Design review: a minibinder for Pseudothermotoga lettingae adenine phosphoribosyltransferase

Target sequence: MDLRKFIRDIPDFPFEGIIFRDVTPLLKNPQAFQAAIDKMAETVSDIDFDLIVAPEARGFIFGSALAYKLHKGFIPVRKPGKLPYETTSIEYDLEYGTAKLQIHSDAIDKGEKILLVDDVLATGGTANAIAQLVKKLGGEVAGTCFLVELTYLNPRERLRDYLIRTVISY

Starting binder, 68 residues: MKIEAILIDEDPDEGDIYLLTFEKNGKLYLIYYNAKIPDIEEASKLFLYDPKTQKLEKQKFTKDELNQ

This is the structural model for those sequences.
């Protein structure tokens, strides 16, 4: 199955002359969504890990579906004010501003191995920040897995210390 | 020239961020567009991006940058 066929091109969004890549048809089609999760699972089949960590909002979709398929626990990473209870934070610079991400302080036990999952790997900045959160809790980043990679941004250089698995390349 | 957009960050409080990418004169440019800000020039941050070094050089963004 060619998953790119389920990524819809929306013309003139966010403004005239732009082509927006919309992943929602992939989510709606049950065969395409299952194939996407199955391919992500295949890419990480050689990686030994205990838990999946993924950020909001779309990382939750792919991270939770993959965790279910692989019989793993799922840990959310969220923006400030969204996780009640004790949290651990990281503040980091993005190209478009400073951002902060949070994880429950009890989410990861020391020495647990983590697969980091998100929908899109662009420059690698968010993924690197989540990797630092995992390390702050004493966890190990066993690998990273993304549905889409923007290869022309060379995110693998920023994430050179990690295993990187991707399904769709642009 | 084709300018492609993808949603890279969702934040109902601060605004969703779209990454727009295009090539001009052999150089790669990135626009980070915040969908919550009404004025397009205020909403948009333009960078010249070197994928070999991953360095960003901030550029002045004007609406005319999208007219080829």
């Amino acid at each position: 199955m060619d998953l790119r066929k389920f990524i819809r091109d929306i013309p003139d969004f966010p403004f005239e002359g732009i082509i927006f890549r919309d992943v929602t048809p992939l989510l709606k089609n049950p065969q395409a969504f299952q194939a996407a999760i199955d391919k992500m699972a295949e890419t990480v089949s050689d990686i030994d890990f205990d838990l999946i960590v993924a950020p909001e909002a779309r990382g939750f979709i792919f991270g939770s579906a993959l965790a279910y398929k692989l019989h793993k626990g799922f840990i959310p990473v969220r923006k400030p004010g969204k996780l009640p209870y004790e949290t651990t934070s990281i503040e980091y610079d993005l190209e478009y501003g400073t951002a902060k991400l949070q994880i429950h302080s009890d989410a990861i036990d020391k020495g647990e191995k983590i697969l980091l999952v998100d929908d899109v790997l662009a420059t690698g900045g968010t993924a690197n920040a989540i990797a630092q959160l995992v390390k702050k809790l004493g966890g190990e980043v066993a690998g990273t897995c993304f549905l889409v990679e923007l290869t022309y941004l060379n995110p693998r250089e920023r994430l050179r210390d990690y295993l990187i698995r991707t399904v769709i390349s642009y | 020239m084709k300018i492609e957009a993808i949603l890279i960050d969702e934040d109902p409080d601060e605004g969703d961020i779209y990454l727009l990418t295009f090539e001009k004169n052999g150089k790669l440019y990135l626009i980070y567009y915040n969908a919550k800000i009404p004025d397009i020039e205020e909403a948009s941050k333009l960078f010249l991006y070197d994928p070999k070094t991953q360095k960003l050089e901030k550029q002045k963004f004007t609406k005319d940058e999208l007219n080829q």

The binder's first strand pairs with the target backbone at Ile19 and Arg21. Around this pairing, the target offers a hydrophobic patch from Phe13 to Phe20, the basic residues Arg58, Lys79 and Lys82, a loop carrying Glu95 and Tyr96, and a surface running from Val120 and Leu150 out to Arg158.

Every structure here is modelled, and every effect on binding is computed from those models rather than measured. Each candidate alters the binder and is compared with the template, the best design up to that point.

1. The first candidate is Ile3Phe/Leu30Tyr. Ile3, in the first strand, rests against target Ile18 and forms backbone hydrogen bonds with Ile19, while Leu30, in the third strand, touches target Leu153. The pair is expected to reduce affinity sharply and is dropped. No reliable binding arrangement emerges, so there are no new contacts to read. Either ring may be too bulky, but their effects cannot be separated.

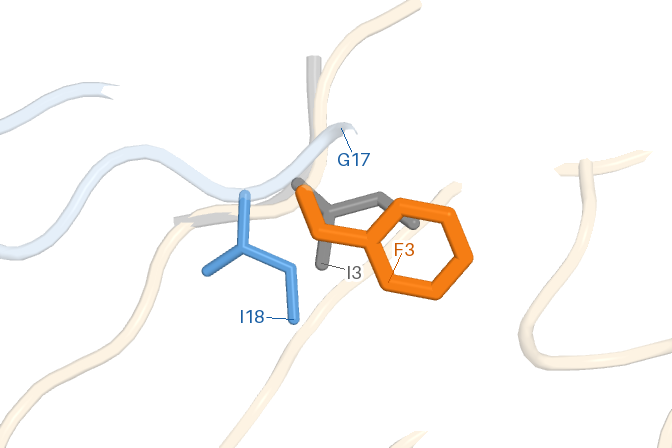
Ile3Phe near target Gly17 and Ile18, with the old side chain gray, the new one orange and target residues blue. Each close-up shows one of several predicted models, with close polar atoms joined by dashes; the text counts only contacts that most of the models share.

2. Glu10Gln removes a charge from the loop after the first strand. Glu10 contacts target Ala57, forms a salt bridge with Arg58, and hydrogen-bonds to the Arg58 backbone and, through its own backbone, to Lys79. Affinity is expected to stay about the same, and the template stands. Gln10 keeps only the Ala57 contact, which suggests that these polar interactions bring little net gain, perhaps because water competes for them.

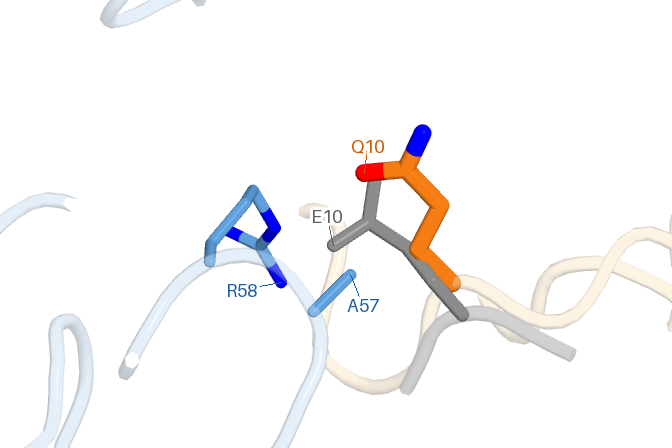
Glu10Gln with target Ala57 and Arg58.

3. Phe47Asn replaces a fourth-strand ring that lies against target Glu95. No appreciable shift in affinity is expected, so Phe47 stays. Asn47 only grazes Glu95. A phenyl ring beside an acidic side chain probably contributes little to begin with.

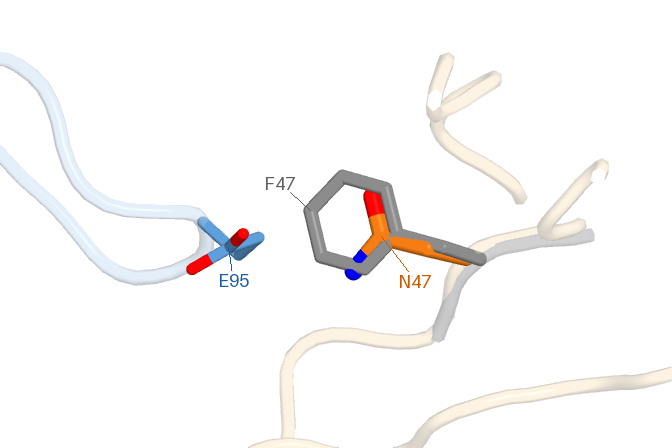
Phe47Asn beside target Glu95.

4. Tyr18Trp enlarges a second-strand residue that meets target Phe13 and Phe20. The change is expected to reduce affinity and is set aside. Trp18 reaches both rings, but binder Leu7 loses target Phe20 and binder Leu20 loses target Pro14. The larger indole seems to push its neighbours out of a closely fitted cluster.

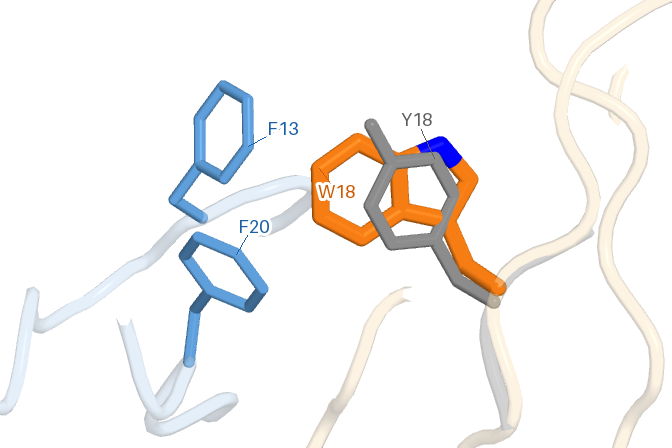
Tyr18Trp with target Phe13 and Phe20.

5. Phe47Ser puts a very small polar side chain in place of the ring against target Glu95. Expected affinity is essentially unchanged, and the template is retained. Ser47 has no persistent target contact; elsewhere, binder Tyr49 gains target Thr123 and binder Lys2 loses target Ile19. Together with the asparagine result, this suggests the ring is dispensable.

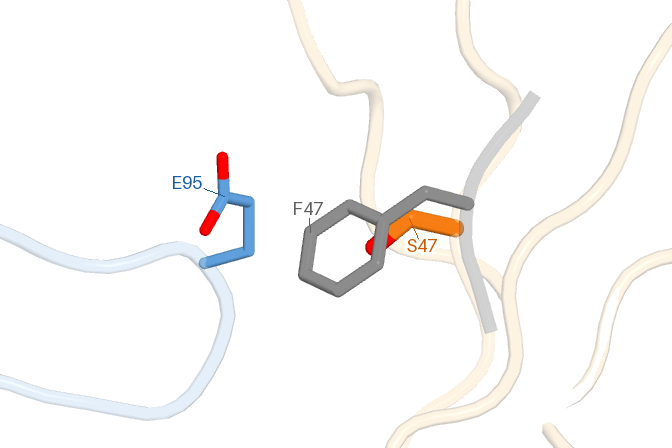
Phe47Ser beside target Glu95.

6. Gln54Thr/Leu56Ile alters the fifth strand. Gln54 hydrogen-bonds to the target backbone at Thr123, Asn154 and Arg158 and lies against Glu157 and Arg158, while Leu56 touches target Glu95. This candidate is expected to enhance affinity and becomes the template. Thr54 stays against Glu157 and Arg158, trading the glutamine's hydrogen bonds for one from its own backbone to Arg158, and Ile56 still meets Glu95. Binder Tyr49 gains target Thr123, while binder Leu30 slips away from target Leu153. Both new residues are beta-branched and may steady the strand, though neither can be credited alone.

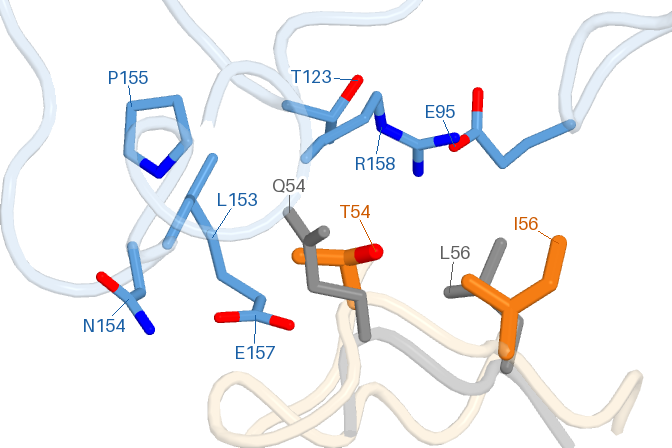
Gln54Thr/Leu56Ile with target Glu95, Thr123, Asn154, Glu157 and Arg158.

7. Glu10Asp/Leu19Ile shortens the acid that engages target Ala57, Arg58 and Lys79, and reshapes a second-strand residue that brushes target Ala122, Leu150 and Leu153. A reduction in affinity is expected, and neither change is kept. Asp10 retains Ala57 and the Arg58 salt bridge but loses the hydrogen bonds involving backbone. Ile19 remains marginal, now also skimming target Thr123, and binder Leu30 regains target Leu153. Since glutamine at position 10 gives up those hydrogen bonds with no evident cost, their loss alone is an unconvincing explanation.

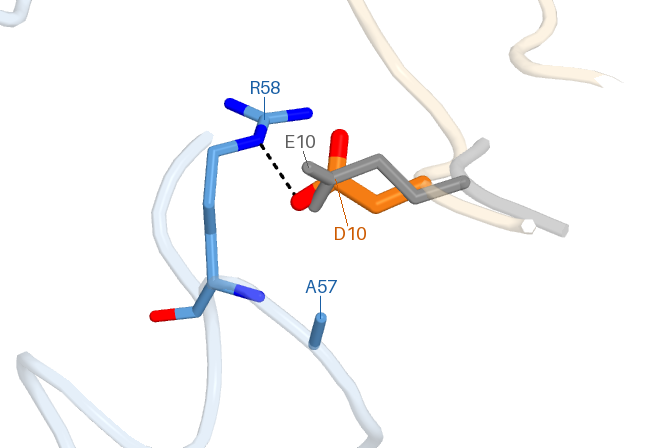
Glu10Asp with target Ala57 and Arg58.

8. Thr21Tyr replaces a second-strand residue that touches and hydrogen-bonds to target Tyr152. It is expected to reduce affinity, so Thr21 remains. Tyr21 contacts target Leu150 instead, and binder Leu28 and Leu30 both pick up target Leu153. The ring is probably too long to sit against Tyr152 as threonine does, and the added hydrophobic contacts do not compensate.

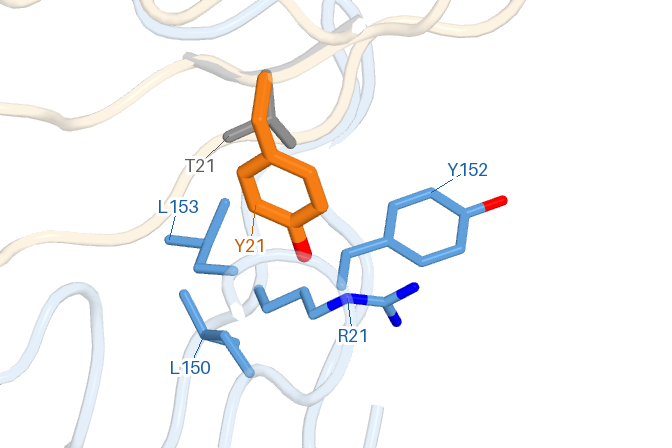
Thr21Tyr among target Arg21, Leu150, Tyr152 and Leu153.

9. Leu30Phe/Thr53Ile changes residues at the fringe of the interface: Leu30 lightly contacts target Thr123 and Leu153, and Thr53, in a loop, grazes target Glu157. Affinity is expected to fall steeply, and the template holds. Phe30 settles against Leu153, while Ile53 has no lasting partner. New contacts appear with target Ala122, Thr123 and Tyr152, but binder Ile6, Glu10 and Leu20 lose their links to target Val120, Lys79 and Pro14, respectively. A ring at position 30 may shift the whole sheet, which would also fit candidate 1, but neither candidate isolates it.

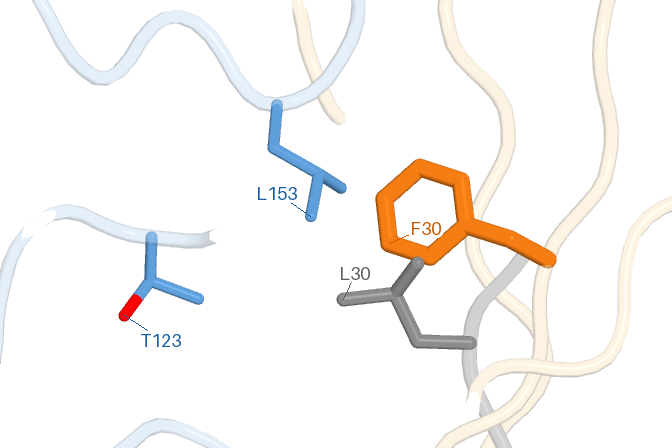
Leu30Phe with target Thr123 and Leu153.

10. Pro51Leu alters the loop before the fifth strand, where the proline's backbone hydrogen-bonds to target Asn154. The leucine is expected to reduce affinity and is not adopted. It keeps that bond and adds contact with Leu153 and Asn154. Binder Ile6 gains target Leu150, but binder Thr21 loses its hydrogen bond to target Tyr152. The rigidity of proline may be worth more than the extra contact surface.

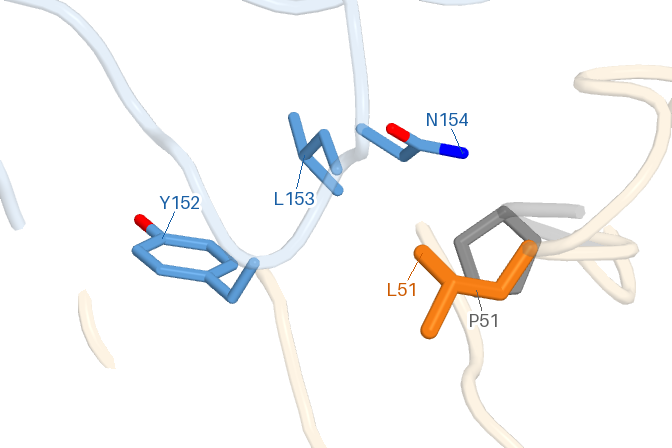
Pro51Leu with target Tyr152, Leu153 and Asn154.

11. Ile17Asp introduces a charge in the second strand, where isoleucine leans on target Tyr96. Weaker binding is expected, and Ile17 is retained. Asp17 makes no stable target contact. Although binder Phe47 now reaches Tyr96, binder Asp9 loses its hydrogen bond to that residue, and binder Glu10 loses target Ala57 and Lys79. The tyrosine ring appears to need a nonpolar partner, and another acid may unsettle the already acidic loop nearby.

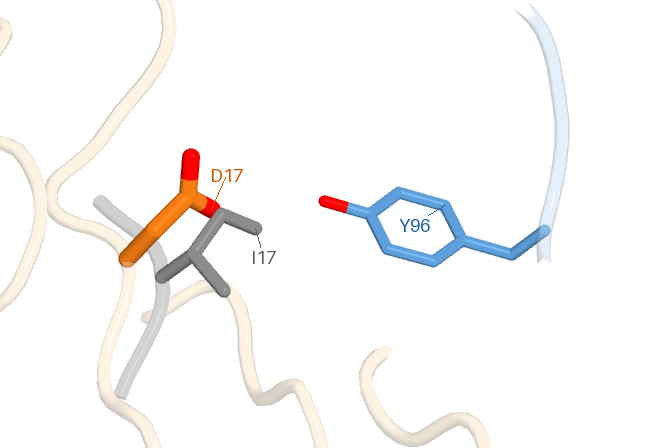
Ile17Asp beside target Tyr96.

12. Ala5Trp sits in the middle of the strand pairing, where Ala5 forms backbone hydrogen bonds with target Ile19 and Arg21 and touches Phe20. It is expected to reduce affinity greatly and is discarded. Trp5 keeps those interactions and adds target Pro14 and Ile18, but binder Ile3 loses its backbone bonding to target Ile19. The indole probably acts as a wedge between the two proteins.

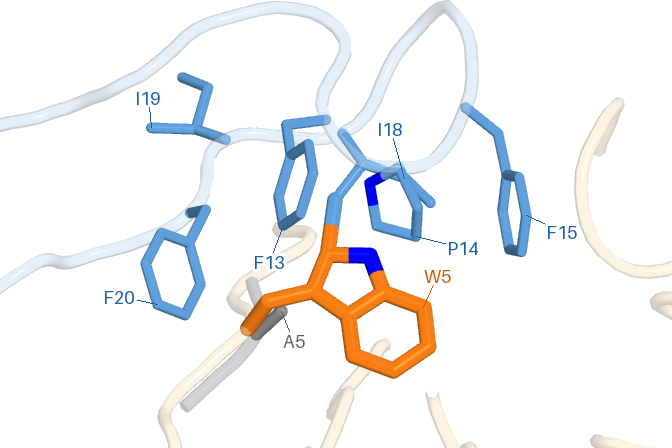
Ala5Trp among target Phe13, Pro14, Phe15, Ile18, Ile19 and Phe20.

13. Glu4Tyr replaces the first-strand acid that forms a salt bridge with target Arg21. Here the change is expected to enhance affinity, and it joins the template. Tyr4 lies against both Ile19 and Arg21, while binder Ile6 gains target Leu150 and binder Tyr18 gains target Pro14. Side chains alternate along a strand, so position 4 faces away from the cluster around Ala5. Covering isoleucine and arginine with a ring seems to be worth more than the salt bridge.

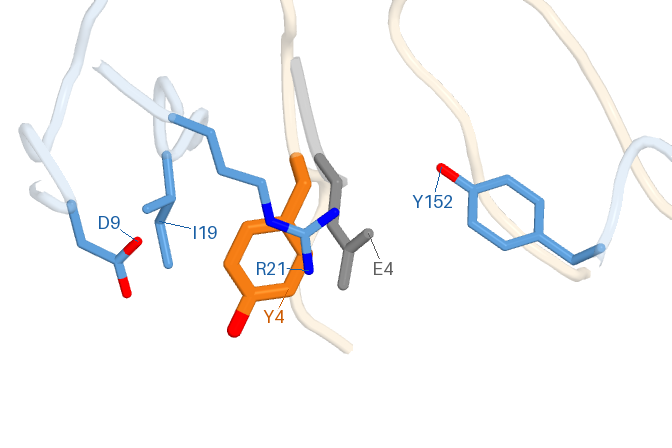
Glu4Tyr with target Asp9, Ile19, Arg21 and Tyr152.

14. Tyr33Gln removes a third-strand ring that rests on target Pro14 and Phe15. A severe loss of affinity is expected, so the template is left alone. The complex can no longer be modelled with confidence. Aromatic rings stack well against proline and phenylalanine, and a flexible amide is probably a poor substitute.

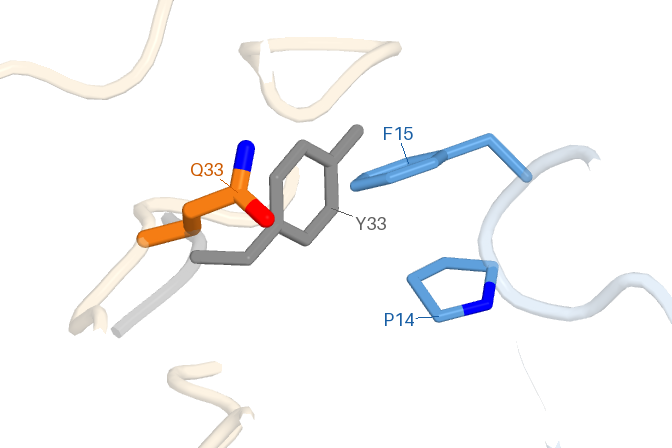
Tyr33Gln near target Pro14 and Phe15.

15. Ile6Trp enlarges a first-strand residue that contacts target Val120 and Leu150. Affinity is expected to rise, and Trp6 is carried forward. The indole keeps both contacts and extends to target Ile7, Arg21, Val148 and Tyr170. Binder Glu10 exchanges its hydrogen bond to target Lys79 for one to the Arg58 backbone. Tryptophan apparently fills a largely hydrophobic pocket that isoleucine only partly occupies.

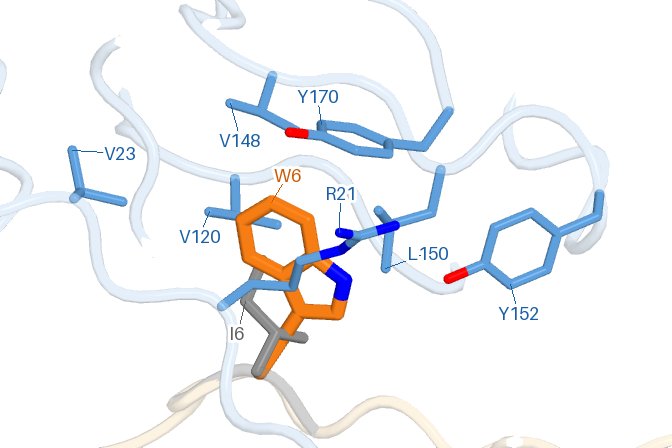
Ile6Trp among target Arg21, Val23, Val120, Val148, Leu150, Tyr152 and Tyr170.

16. In Leu7Phe/Leu66Ile, first-strand Leu7 touches target Phe20 and Arg58 and hydrogen-bonds to Arg58 through its backbone, while Leu66, near the C-terminus, touches target Phe15. Together the changes are expected to reduce affinity, and both leucines stay. The new residues keep the same partners, and binder Glu10 loses its hydrogen bond to the target Arg58 backbone. These contacts neither explain the decline well nor show which change causes it.

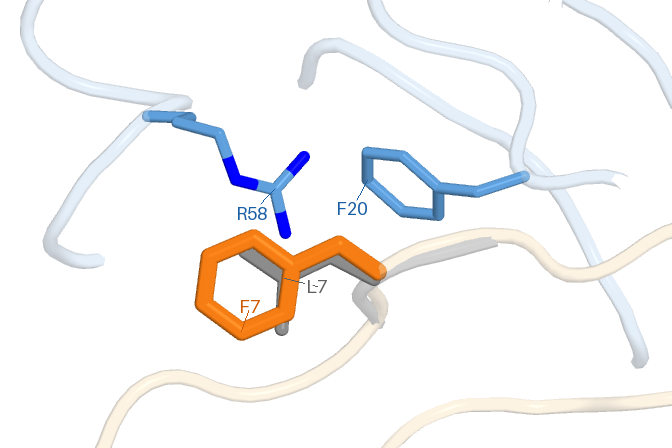
Leu7Phe with target Phe20 and Arg58.

17. Ala5Trp returns, now between Tyr4 and Trp6, with the alanine still paired to target Ile19 and Arg21 and touching Phe20. Once again affinity is expected to drop sharply, and Ala5 remains. Trp5 adds target Pro14 and Ile18 as before, and binder Glu10 regains its hydrogen bond to target Lys79. However, binder Lys2, Trp6 and Tyr18 lose target Ile19, Ile7 and Pro14, respectively. A similar result on both templates points to a lack of room.

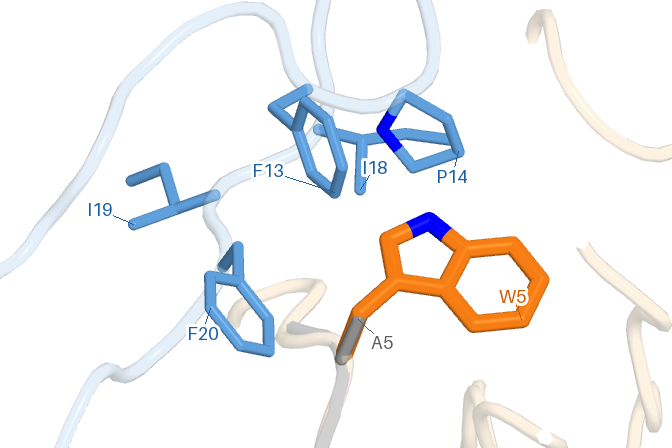
Ala5Trp with target Phe13, Pro14, Ile18, Ile19 and Phe20.

18. Ile3Lys puts a charge on the residue that rests against target Ile18 and pairs with the Ile19 backbone. This is expected to reduce affinity, leaving the template as it is. Lys3 preserves both interactions, and contact with target Pro14 passes from binder Tyr18 to Leu20. The contacts say little about the loss, though flexible, charged lysine probably suits both the strand and Ile18 less well than isoleucine does.

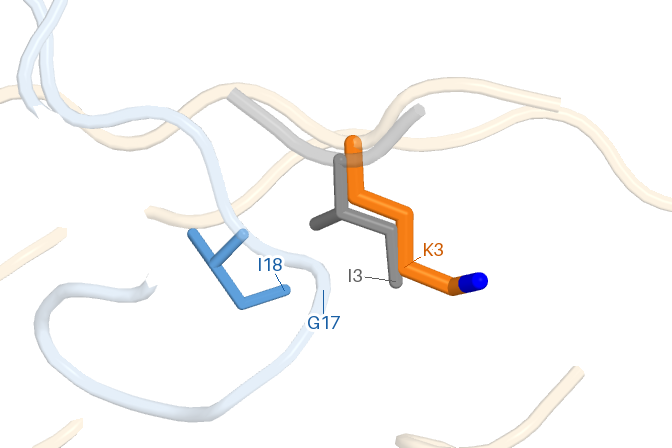
Ile3Lys near target Gly17 and Ile18.

The best design is candidate 15, carrying Glu4Tyr/Ile6Trp/Gln54Thr/Leu56Ile. Its interface is modelled with confidence, and it is expected to bind far more strongly than the starting design.

Final binder: MKIYAWLIDEDPDEGDIYLLTFEKNGKLYLIYYNAKIPDIEEASKLFLYDPKTTKIEKQKFTKDELNQ

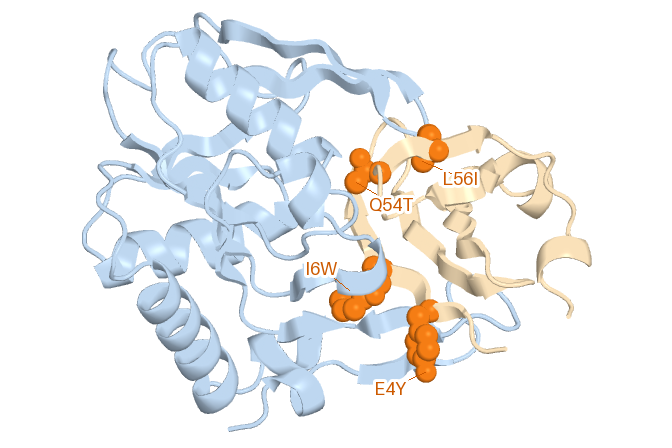
The final complex, with the target pale blue, the binder pale orange and side chains that differ from the start shown as orange spheres.

The predictions favor a binder whose first strand pairs with target Ile19 and Arg21 and whose side chains match the space on each face. On one face, large aromatics are preferred: Tyr4 over target Ile19 and Arg21, and Trp6 in the pocket formed by target Val120, Val148, Leu150 and Tyr170. On the other, the target's Phe13 to Phe20 patch favors a close fit from hydrophobic Ile3, small Ala5, and Tyr18 and Tyr33. Further out, the models favor nonpolar Ile17 against target Tyr96, compact Thr21 by target Tyr152, Pro51 by target Asn154, and Thr54 with Ile56 as a pair.

Binder position 47 tolerates small polar residues, and position 10 does not appear to need its charge. The predictions argue against tryptophan at 5 or 18, tyrosine at 21, leucine at 51, lysine at 3, aspartate at 17 and glutamine at 33. Rings at 30 are also suspect, although they appear only alongside other changes. Added contacts tend to help where the target has room for them and the neighbouring hydrophobic contacts survive.